# Minibinder design against a cyanobacterial-group ACT domain

The site on this target poses a mixed chemical problem. It offers the backbone of a β-strand, which needs hydrogen-bond partners, next to a helix on which nonpolar and charged side chains lie close together. The target is an ACT domain-containing protein from the Cyanobacteriota/Melainabacteria group, and the sequence shown may be a single domain of it. All structures and outcomes described here are computer predictions, and none has been measured.

Target sequence: MRFTLEVTMTNSEGALERLLGRLRQRGFGILALNADVSGDYASLGARITVESMRPVEAALKQIAKLYDVEQVKVHHAEQEHAKRQNQPAELCLSL

Starting minibinder, 85 residues: HLADLASAHPSPIEVRLADGSLSISIDLSEEPARLREAVRAVFGPAFSRDEIDEALRDARDLEEVFEVAVRLFRRLARRLRRRAQ

Predicted starting complex, target first:
Amino acid sequence: MRFTLEVTMTNSEGALERLLGRLRQRGFGILALNADVSGDYASLGARITVESMRPVEAALKQIAKLYDVEQVKVHHAEQEHAKRQNQPAELCLSL
Amino acid sequence: HLADLASAHPSPIEVRLADGSLSISIDLSEEPARLREAVRAVFGPAFSRDEIDEALRDARDLEEVFEVAVRLFRRLARRLRRRAQ
């Protein structure tokens, strides 16, 4: 299974590294990271693409145990193709 | 075109500063050697060669090189915060 975890956390020393290490230690392979630091540099957002035989709920439980983590969302691996929400009501545009 | 030159060599690591937000993208589907090269290329403008060599000295596998990239990114963010003050 492959999914993206969207994590909002405090940008404290070692916080991101602990998050990533916890995931790997628990059997979630990390395929990609996209991280951004807020303008005041106090918060960090991370989108982590993982691959594992374990369910996503197990990853959420591990991340929720980390002191630095403020929020976690599961984000489907919505590459370039995941934009299909509005059925092409504009059929003439969607061709 | 300059934008075309910047994108002509896809790298497993990209760092961007836009609208006051510093971000990094790291693709871990490559080999450790490819990731090492990307660390040097991306962080070379901001860190000395000795600093990068020291950071990479003990990193052997993909995860260890990945951790170096994360540490250098956070160090870069701290440096930029000081300049913004």
């Amino acid at each position: 299974m492959r999914f993206t975890l969207e994590v909002t956390m405090t940008n404290s020393e070692g916080a991101l590294e602990r998050l990533l290490g916890r995931l790997r230690q628990r059997g979630f392979g990390i395929l990609a990271l996209n991280a951004d630091v807020s303008g005041d540099y106090a918060s960090l957002g991370a989108r982590i693409t993982v691959e594992s035989m374990r369910p996503v709920e197990a990853a959420l439980k591990q991340i929720a145990k980390l002191y630095d983590v403020e929020q976690v969302k599961v984000h489907h691996a919505e590459q370039e193709h995941a934009k299909r929400q509005n059925q092409p009501a504009e059929l003439c545009l969607s061709l | 075109h300059l934008a075309d030159l910047a994108s002509a060599h896809p790298s497993p690591i990209e760092v961007r500063l836009a609208d006051g937000s510093l971000s990094i993208s790291i693709d871990l589907s490559e080999e450790p050697a490819r990731l090492r090269e990307a660390v040097r290329a991306v962080f070379g403008p901001a860190f000395s060669r000795d600093e990068i060599d020291e950071a990479l000295r003990d990193a052997r596998d993909l995860e260890e090189v990945f951790e170096v990239a994360v540490r250098l990114f956070r160090r870069l963010a701290r440096r930029l915060r000081r300049r913004a003050q």

The binder's second strand pairs with the target strand, while its fourth helix lies across the neighbouring surface. Each variant adds one mutation to the running best, initially the starting design, and is compared with it. Mutations always refer to the binder, and target residues are labelled as such.

## 1. L28K

L28, in the loop after the second strand, packs against target I30 and L31 and forms a backbone hydrogen bond with the latter. With lysine here, the ranking is essentially unchanged, and the starting design is kept. K28 preserves the backbone bond and adds a hydrogen bond to the main chain of target I30, which may offset the lost packing.

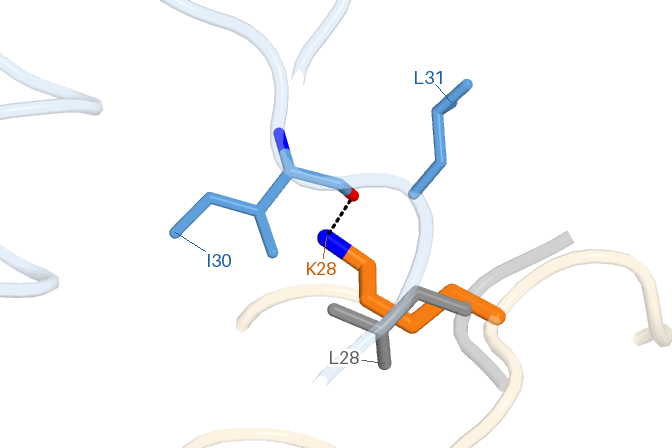
L28K beside target I30 and L31, with the old side chain in gray, the new one in orange and target residues in blue. Throughout, dashed lines are the polar contacts of just the one model drawn; a bond that most other predictions lack is treated as absent in the text.

## 2. S21R

S21, on the second strand, hydrogen-bonds to the backbone of target V37. Replacing it with arginine leaves the modelled interaction about as strong as before, and serine stays. R21 only grazes target V37, which suggests that the serine's bond is dispensable.

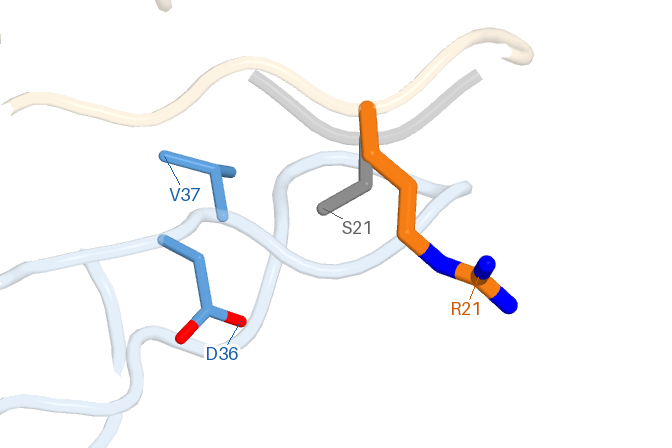
S21R with target D36 and V37.

## 3. A3I

A3 lies in the first helix and has no persistent contact with the target. No appreciable change in affinity is expected from isoleucine, and the mutation is not retained. I3 also stays clear of the target, so its added nonpolar surface has no partner there.

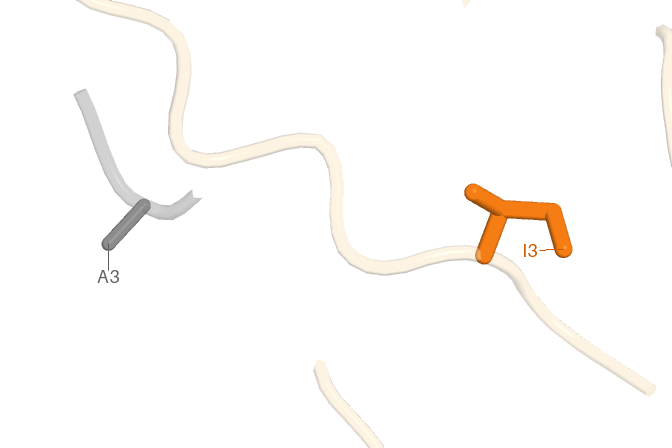
A3I, with the old binder superimposed on the new pose and no target residue near enough to draw.

## 4. I24P

I24, in the middle of the second strand, both packs against target A35 and pairs with its backbone. Proline is predicted to destabilize the complex severely and is discarded. The variant has no reliably placed binding pose. Proline lacks an amide hydrogen and restricts the backbone, so it probably disrupts the pairing of the two strands.

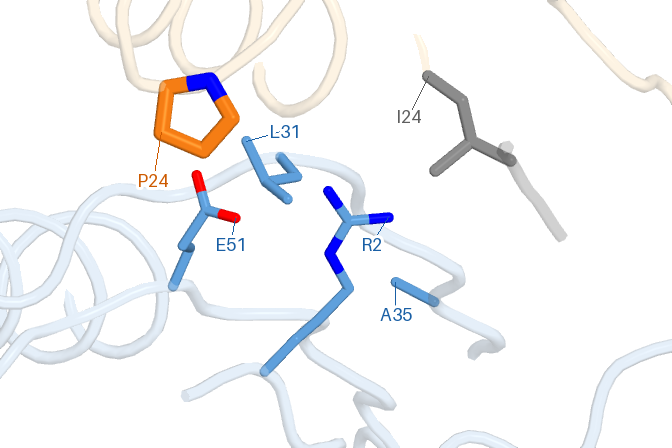
I24P superimposed on the earlier design's pose, with target R2, L31, A35 and E51.

## 5. R74Q

R74, on the fourth helix, forms a salt bridge with target E17 and a hydrogen bond to the backbone of target S12. The glutamine variant ranks higher and becomes the running best.

Q74 makes only light contact with target N11, S12 and the stretch from G14 to E17, and binder V70 stops packing on target E17. These losses do not explain the gain. One possibility is that a shorter, neutral side chain fits more easily near the start of the target helix, where exposed backbone amides can disfavor a positive charge.

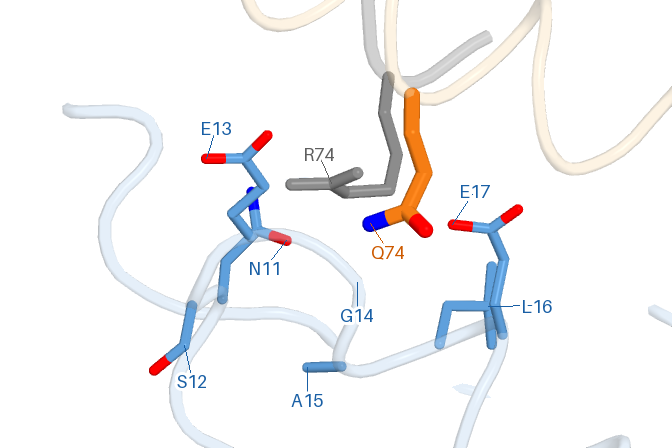
R74Q with the target segment from N11 to E17.

## 6. F66L

F66, on the fourth helix, rests on a nonpolar patch formed by target L20, I30 and L33. Leucine gives about the same ranking, so phenylalanine remains.

L66 still meets target L20 and I30 but no longer packs on L33, and binder S21 loses its bond to target V37. Meanwhile, binder V70 and R71 pack on target E17, with R71 also forming a salt bridge. The gains and losses may roughly cancel in this background.

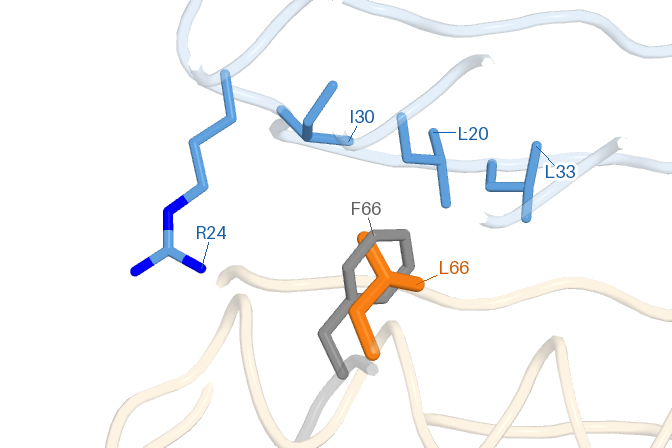
F66L with target L20, R24, I30 and L33.

## 7. S25A

S25, on the second strand, hydrogen-bonds to target N34. Alanine is expected to enhance affinity, and this variant, which also carries R74Q, is the new running best.

A25 just brushes target L33 and N34. Elsewhere, binder V70 regains its packing on target E17, and Q74 forms a hydrogen bond to target N11. The serine's bond may barely repay the cost of removing water from its hydroxyl, while alanine may let the binder settle more favorably.

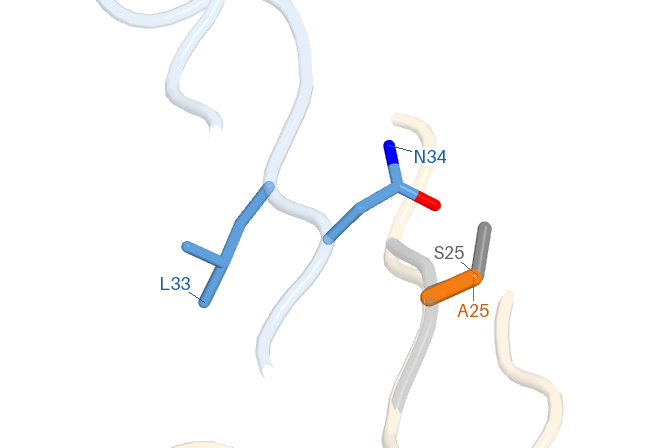
S25A with target L33 and N34.

## 8. S23T

S23, also on the second strand, lies against target D36. Threonine neither strengthens nor weakens the modelled interaction appreciably, and it is not adopted. T23 makes the same contact, so the extra methyl group appears to be tolerated without adding anything.

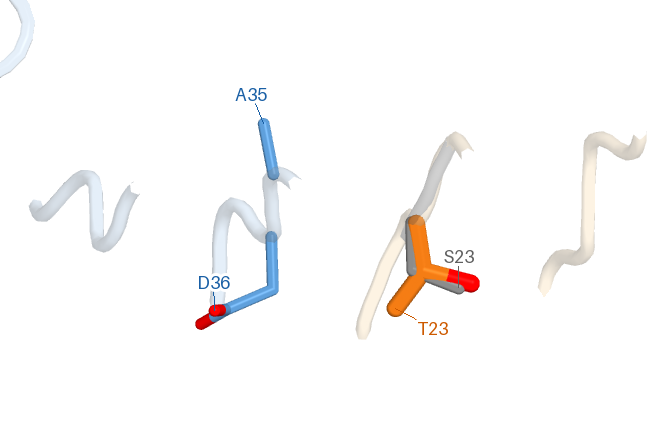
S23T with target A35 and D36.

## 9. L17H

L17, on the first strand, has only marginal contact with target Y41. The histidine variant ranks lower and is set aside. H17 gains a hydrogen bond to target Y41, but binder Q74 loses its bond to target N11. Exchanging leucine for a polar ring may also disturb the binder's own packing.

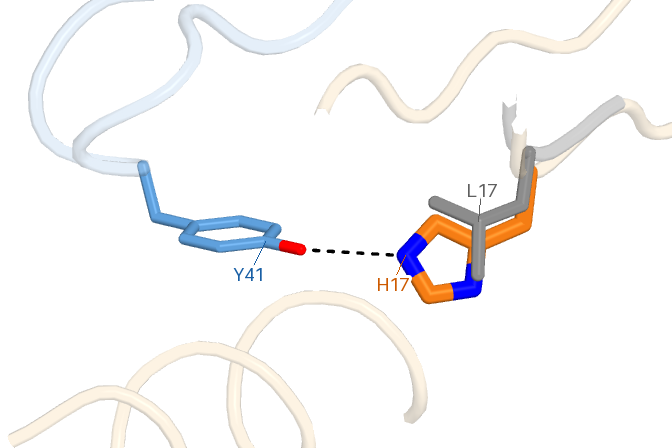
L17H with target Y41.

## 10. R81E

R81, near the end of the fourth helix, packs against target loop residues Y41 and A42. Reversing its charge has little effect on predicted affinity, and the running best is unchanged. The pose shifts: E81 packs only on target Y41, and the bond from binder Q74 to target N11 disappears. Neither a positive charge here nor that bond seems essential.

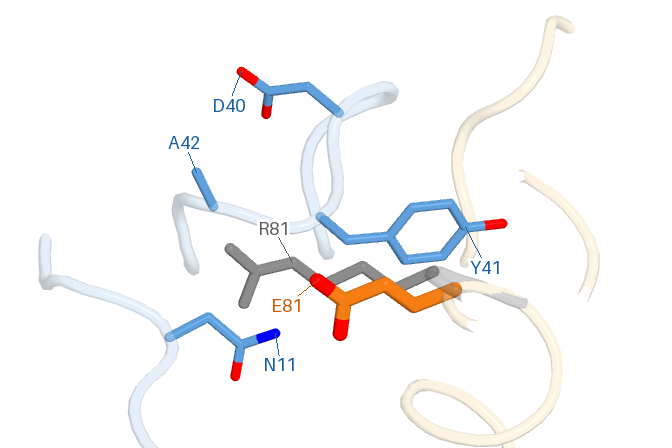
R81E with target N11, D40, Y41 and A42.

## 11. L28F

L28 still packs on target I30 and L31 and pairs with the backbone of the latter. With phenylalanine, the modelled interaction gets much weaker, so leucine is kept.

F28 retains all of these contacts. Binder R71 gains packing and a salt bridge with target E17, Q74 bonds to the backbone of target S12, and binder E67 stops packing on target R24. The contacts alone do not account for so large a drop. Since flexible lysine is tolerated, the rigid ring may fit poorly and displace the fourth helix.

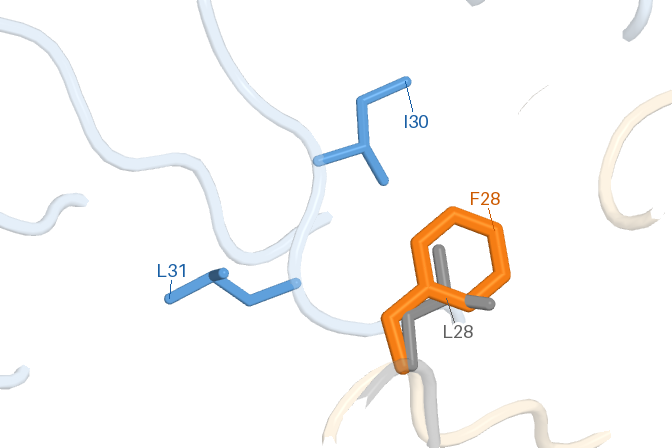
L28F with target I30 and L31.

## 12. G20P

G20, in the loop leading into the second strand, hydrogen-bonds through its backbone to target Y41. Proline is expected to reduce affinity and is not carried forward. P20 loses that bond and makes only a glancing contact with target G39. The turn probably depends on glycine's conformational freedom or its free amide, and proline offers neither.

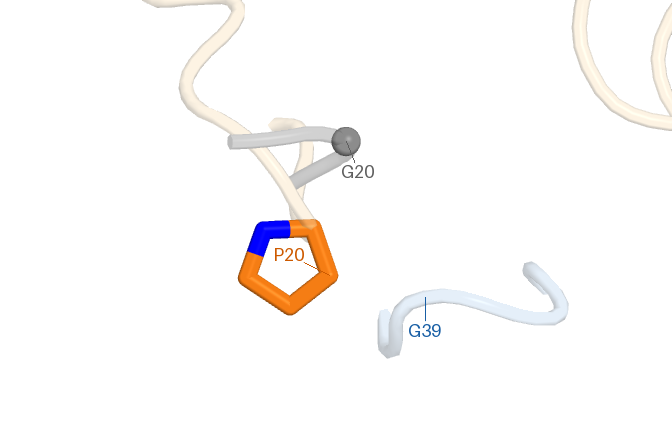
G20P with target G39, the old binder superimposed on the new pose.

## 13. H9R

H9 occupies a loop with no sustained target contact. The arginine variant ranks level with the running best, which stays in place. R9 does not engage the target either, consistent with a position outside the interface.

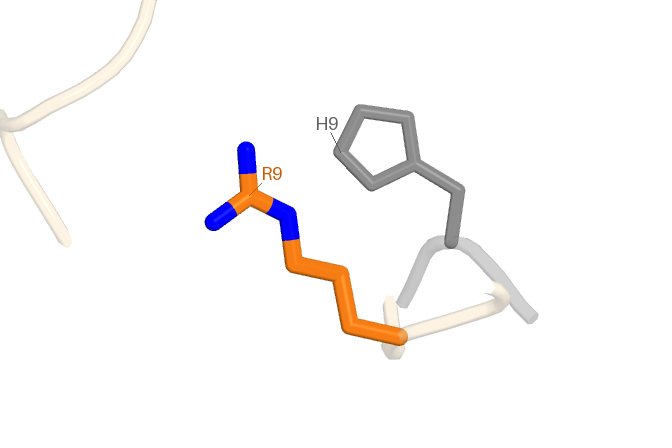
H9R, with no target residue near enough to draw.

## 14. I26F

I26, on the second strand, pairs with the backbone of target L33. Phenylalanine is predicted to destabilize the complex strongly and is dropped.

F26 keeps the backbone bond and adds packing on target L33. Along the fourth helix, R71 now touches target E17, Q74 bonds to that residue's backbone, and R78 touches target E13. The ring may crowd the space between the binder's strand and helix, so these new contacts could reflect a forced rearrangement.

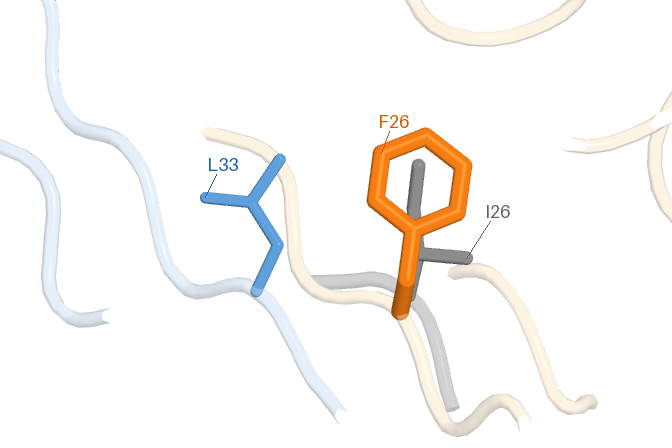
I26F with target L33.

## 15. I24T

In the running best, I24 pairs with the backbone of target A35. Threonine weakens the modelled interaction, and isoleucine is retained. T24 preserves the backbone bond, although binder E67 loses its packing on target R24. Threonine is β-branched like isoleucine but smaller and polar, so the position probably needs nonpolar bulk as well as the intact backbone that proline cannot supply.

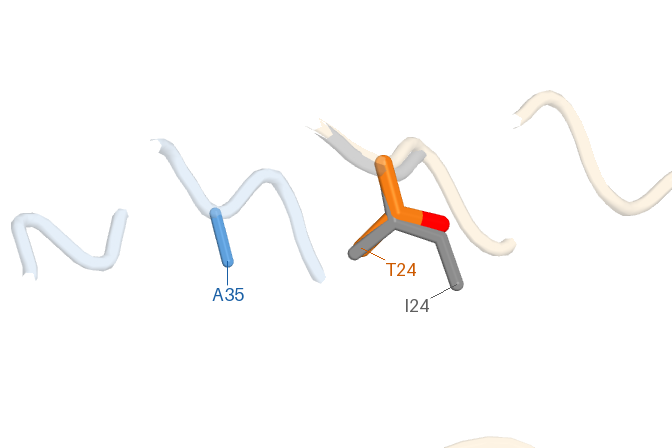
I24T with target A35.

## 16. F73M

F73, on the fourth helix, packs against target V37. The methionine variant ranks far lower and is not kept. M73 only skims target L16, A35 and V37, and a new salt bridge between binder R78 and target E13 does not compensate. The broad aromatic ring probably fills this nonpolar space in a way that a slender, flexible chain cannot.

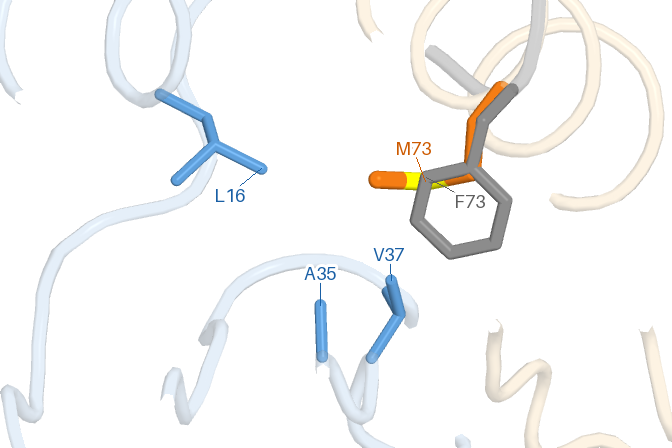
F73M with target L16, A35 and V37.

## 17. F66L

F66L is now tested with S25A present, a background in which F66 packs on target R24 as well as L20, I30 and L33. This time leucine is expected to reduce affinity, and phenylalanine again stays.

L66 packs only on target L20 and I30, and binder E67 also loses its packing on target R24. Binder R71 again packs and forms a salt bridge with target E17, while Q74 bonds to the backbone of target S12. The ring covers more of the target in this background, which may explain why a previously neutral mutation now has a cost.

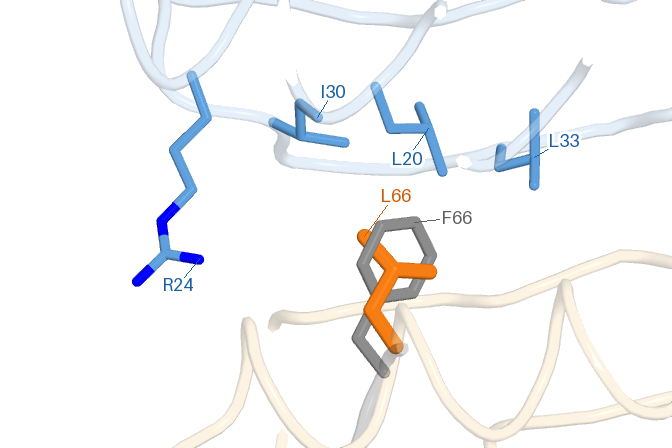
F66L with target L20, R24, I30 and L33.

## 18. R81L

R81 lies against target Y41 and A42. Leucine is predicted to destabilize the complex, leaving the running best as it is.

L81 packs on target Y41 alone. Binder R71 gains contact with target E17, and Q74 bonds to the backbones of target L16 and E17. Glutamate also gives up the target A42 contact, without penalty, so that loss is an insufficient explanation. This position may instead prefer a side chain with a polar tip.

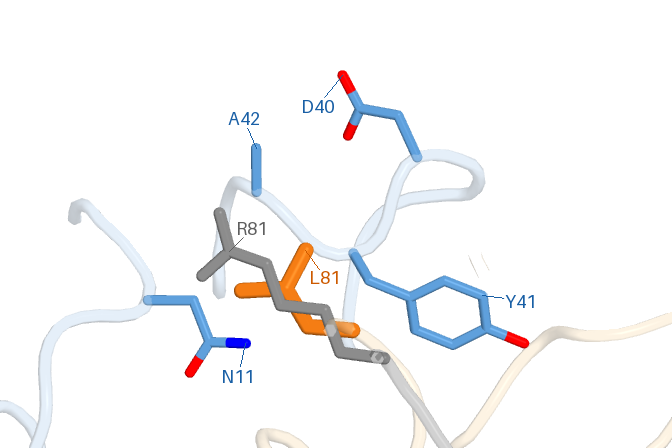
R81L with target N11, D40, Y41 and A42.

## The final design

The best design overall carries R74Q and S25A. It ranks far higher than the starting design, and its interface is predicted with confidence.

Final sequence: HLADLASAHPSPIEVRLADGSLSIAIDLSEEPARLREAVRAVFGPAFSRDEIDEALRDARDLEEVFEVAVRLFQRLARRLRRRAQ

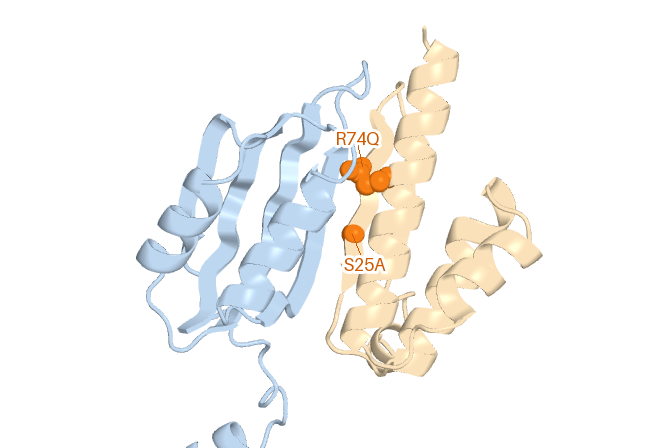
The final complex, with the target in pale blue, the binder in pale orange and the side chains that differ from the start as orange spheres.

## What the predictions favor

The predictions favor an uninterrupted strand pairing, in which binder L22, I24, I26 and L28 bond to the backbones of target V37, A35, L33 and L31. Isoleucine suits positions 24 and 26, and glycine suits the turn at position 20 beside target Y41. Proline at 20 or 24, threonine at 24, histidine at 17 and phenylalanine at 26 or 28 are best avoided.

The fourth helix supplies most of the side-chain packing. Aromatic rings are favored at 73, against target V37, and at 66, over target L20, I30 and L33, although the preference at 66 depends on the background. Binder V70 covers target L16, E17 and L20. Binder E63 and E67 flank target R24, with E67 forming a salt bridge, and L80 meets target Y41, but these four positions remain untested. At 81, either arginine or glutamate is preferable to leucine.

An added polar contact is no guarantee of higher predicted affinity, and both retained mutations remove one. This target favors neutral glutamine over arginine at 74, near its N11, and small, nonpolar alanine over serine at 25, opposite its N34.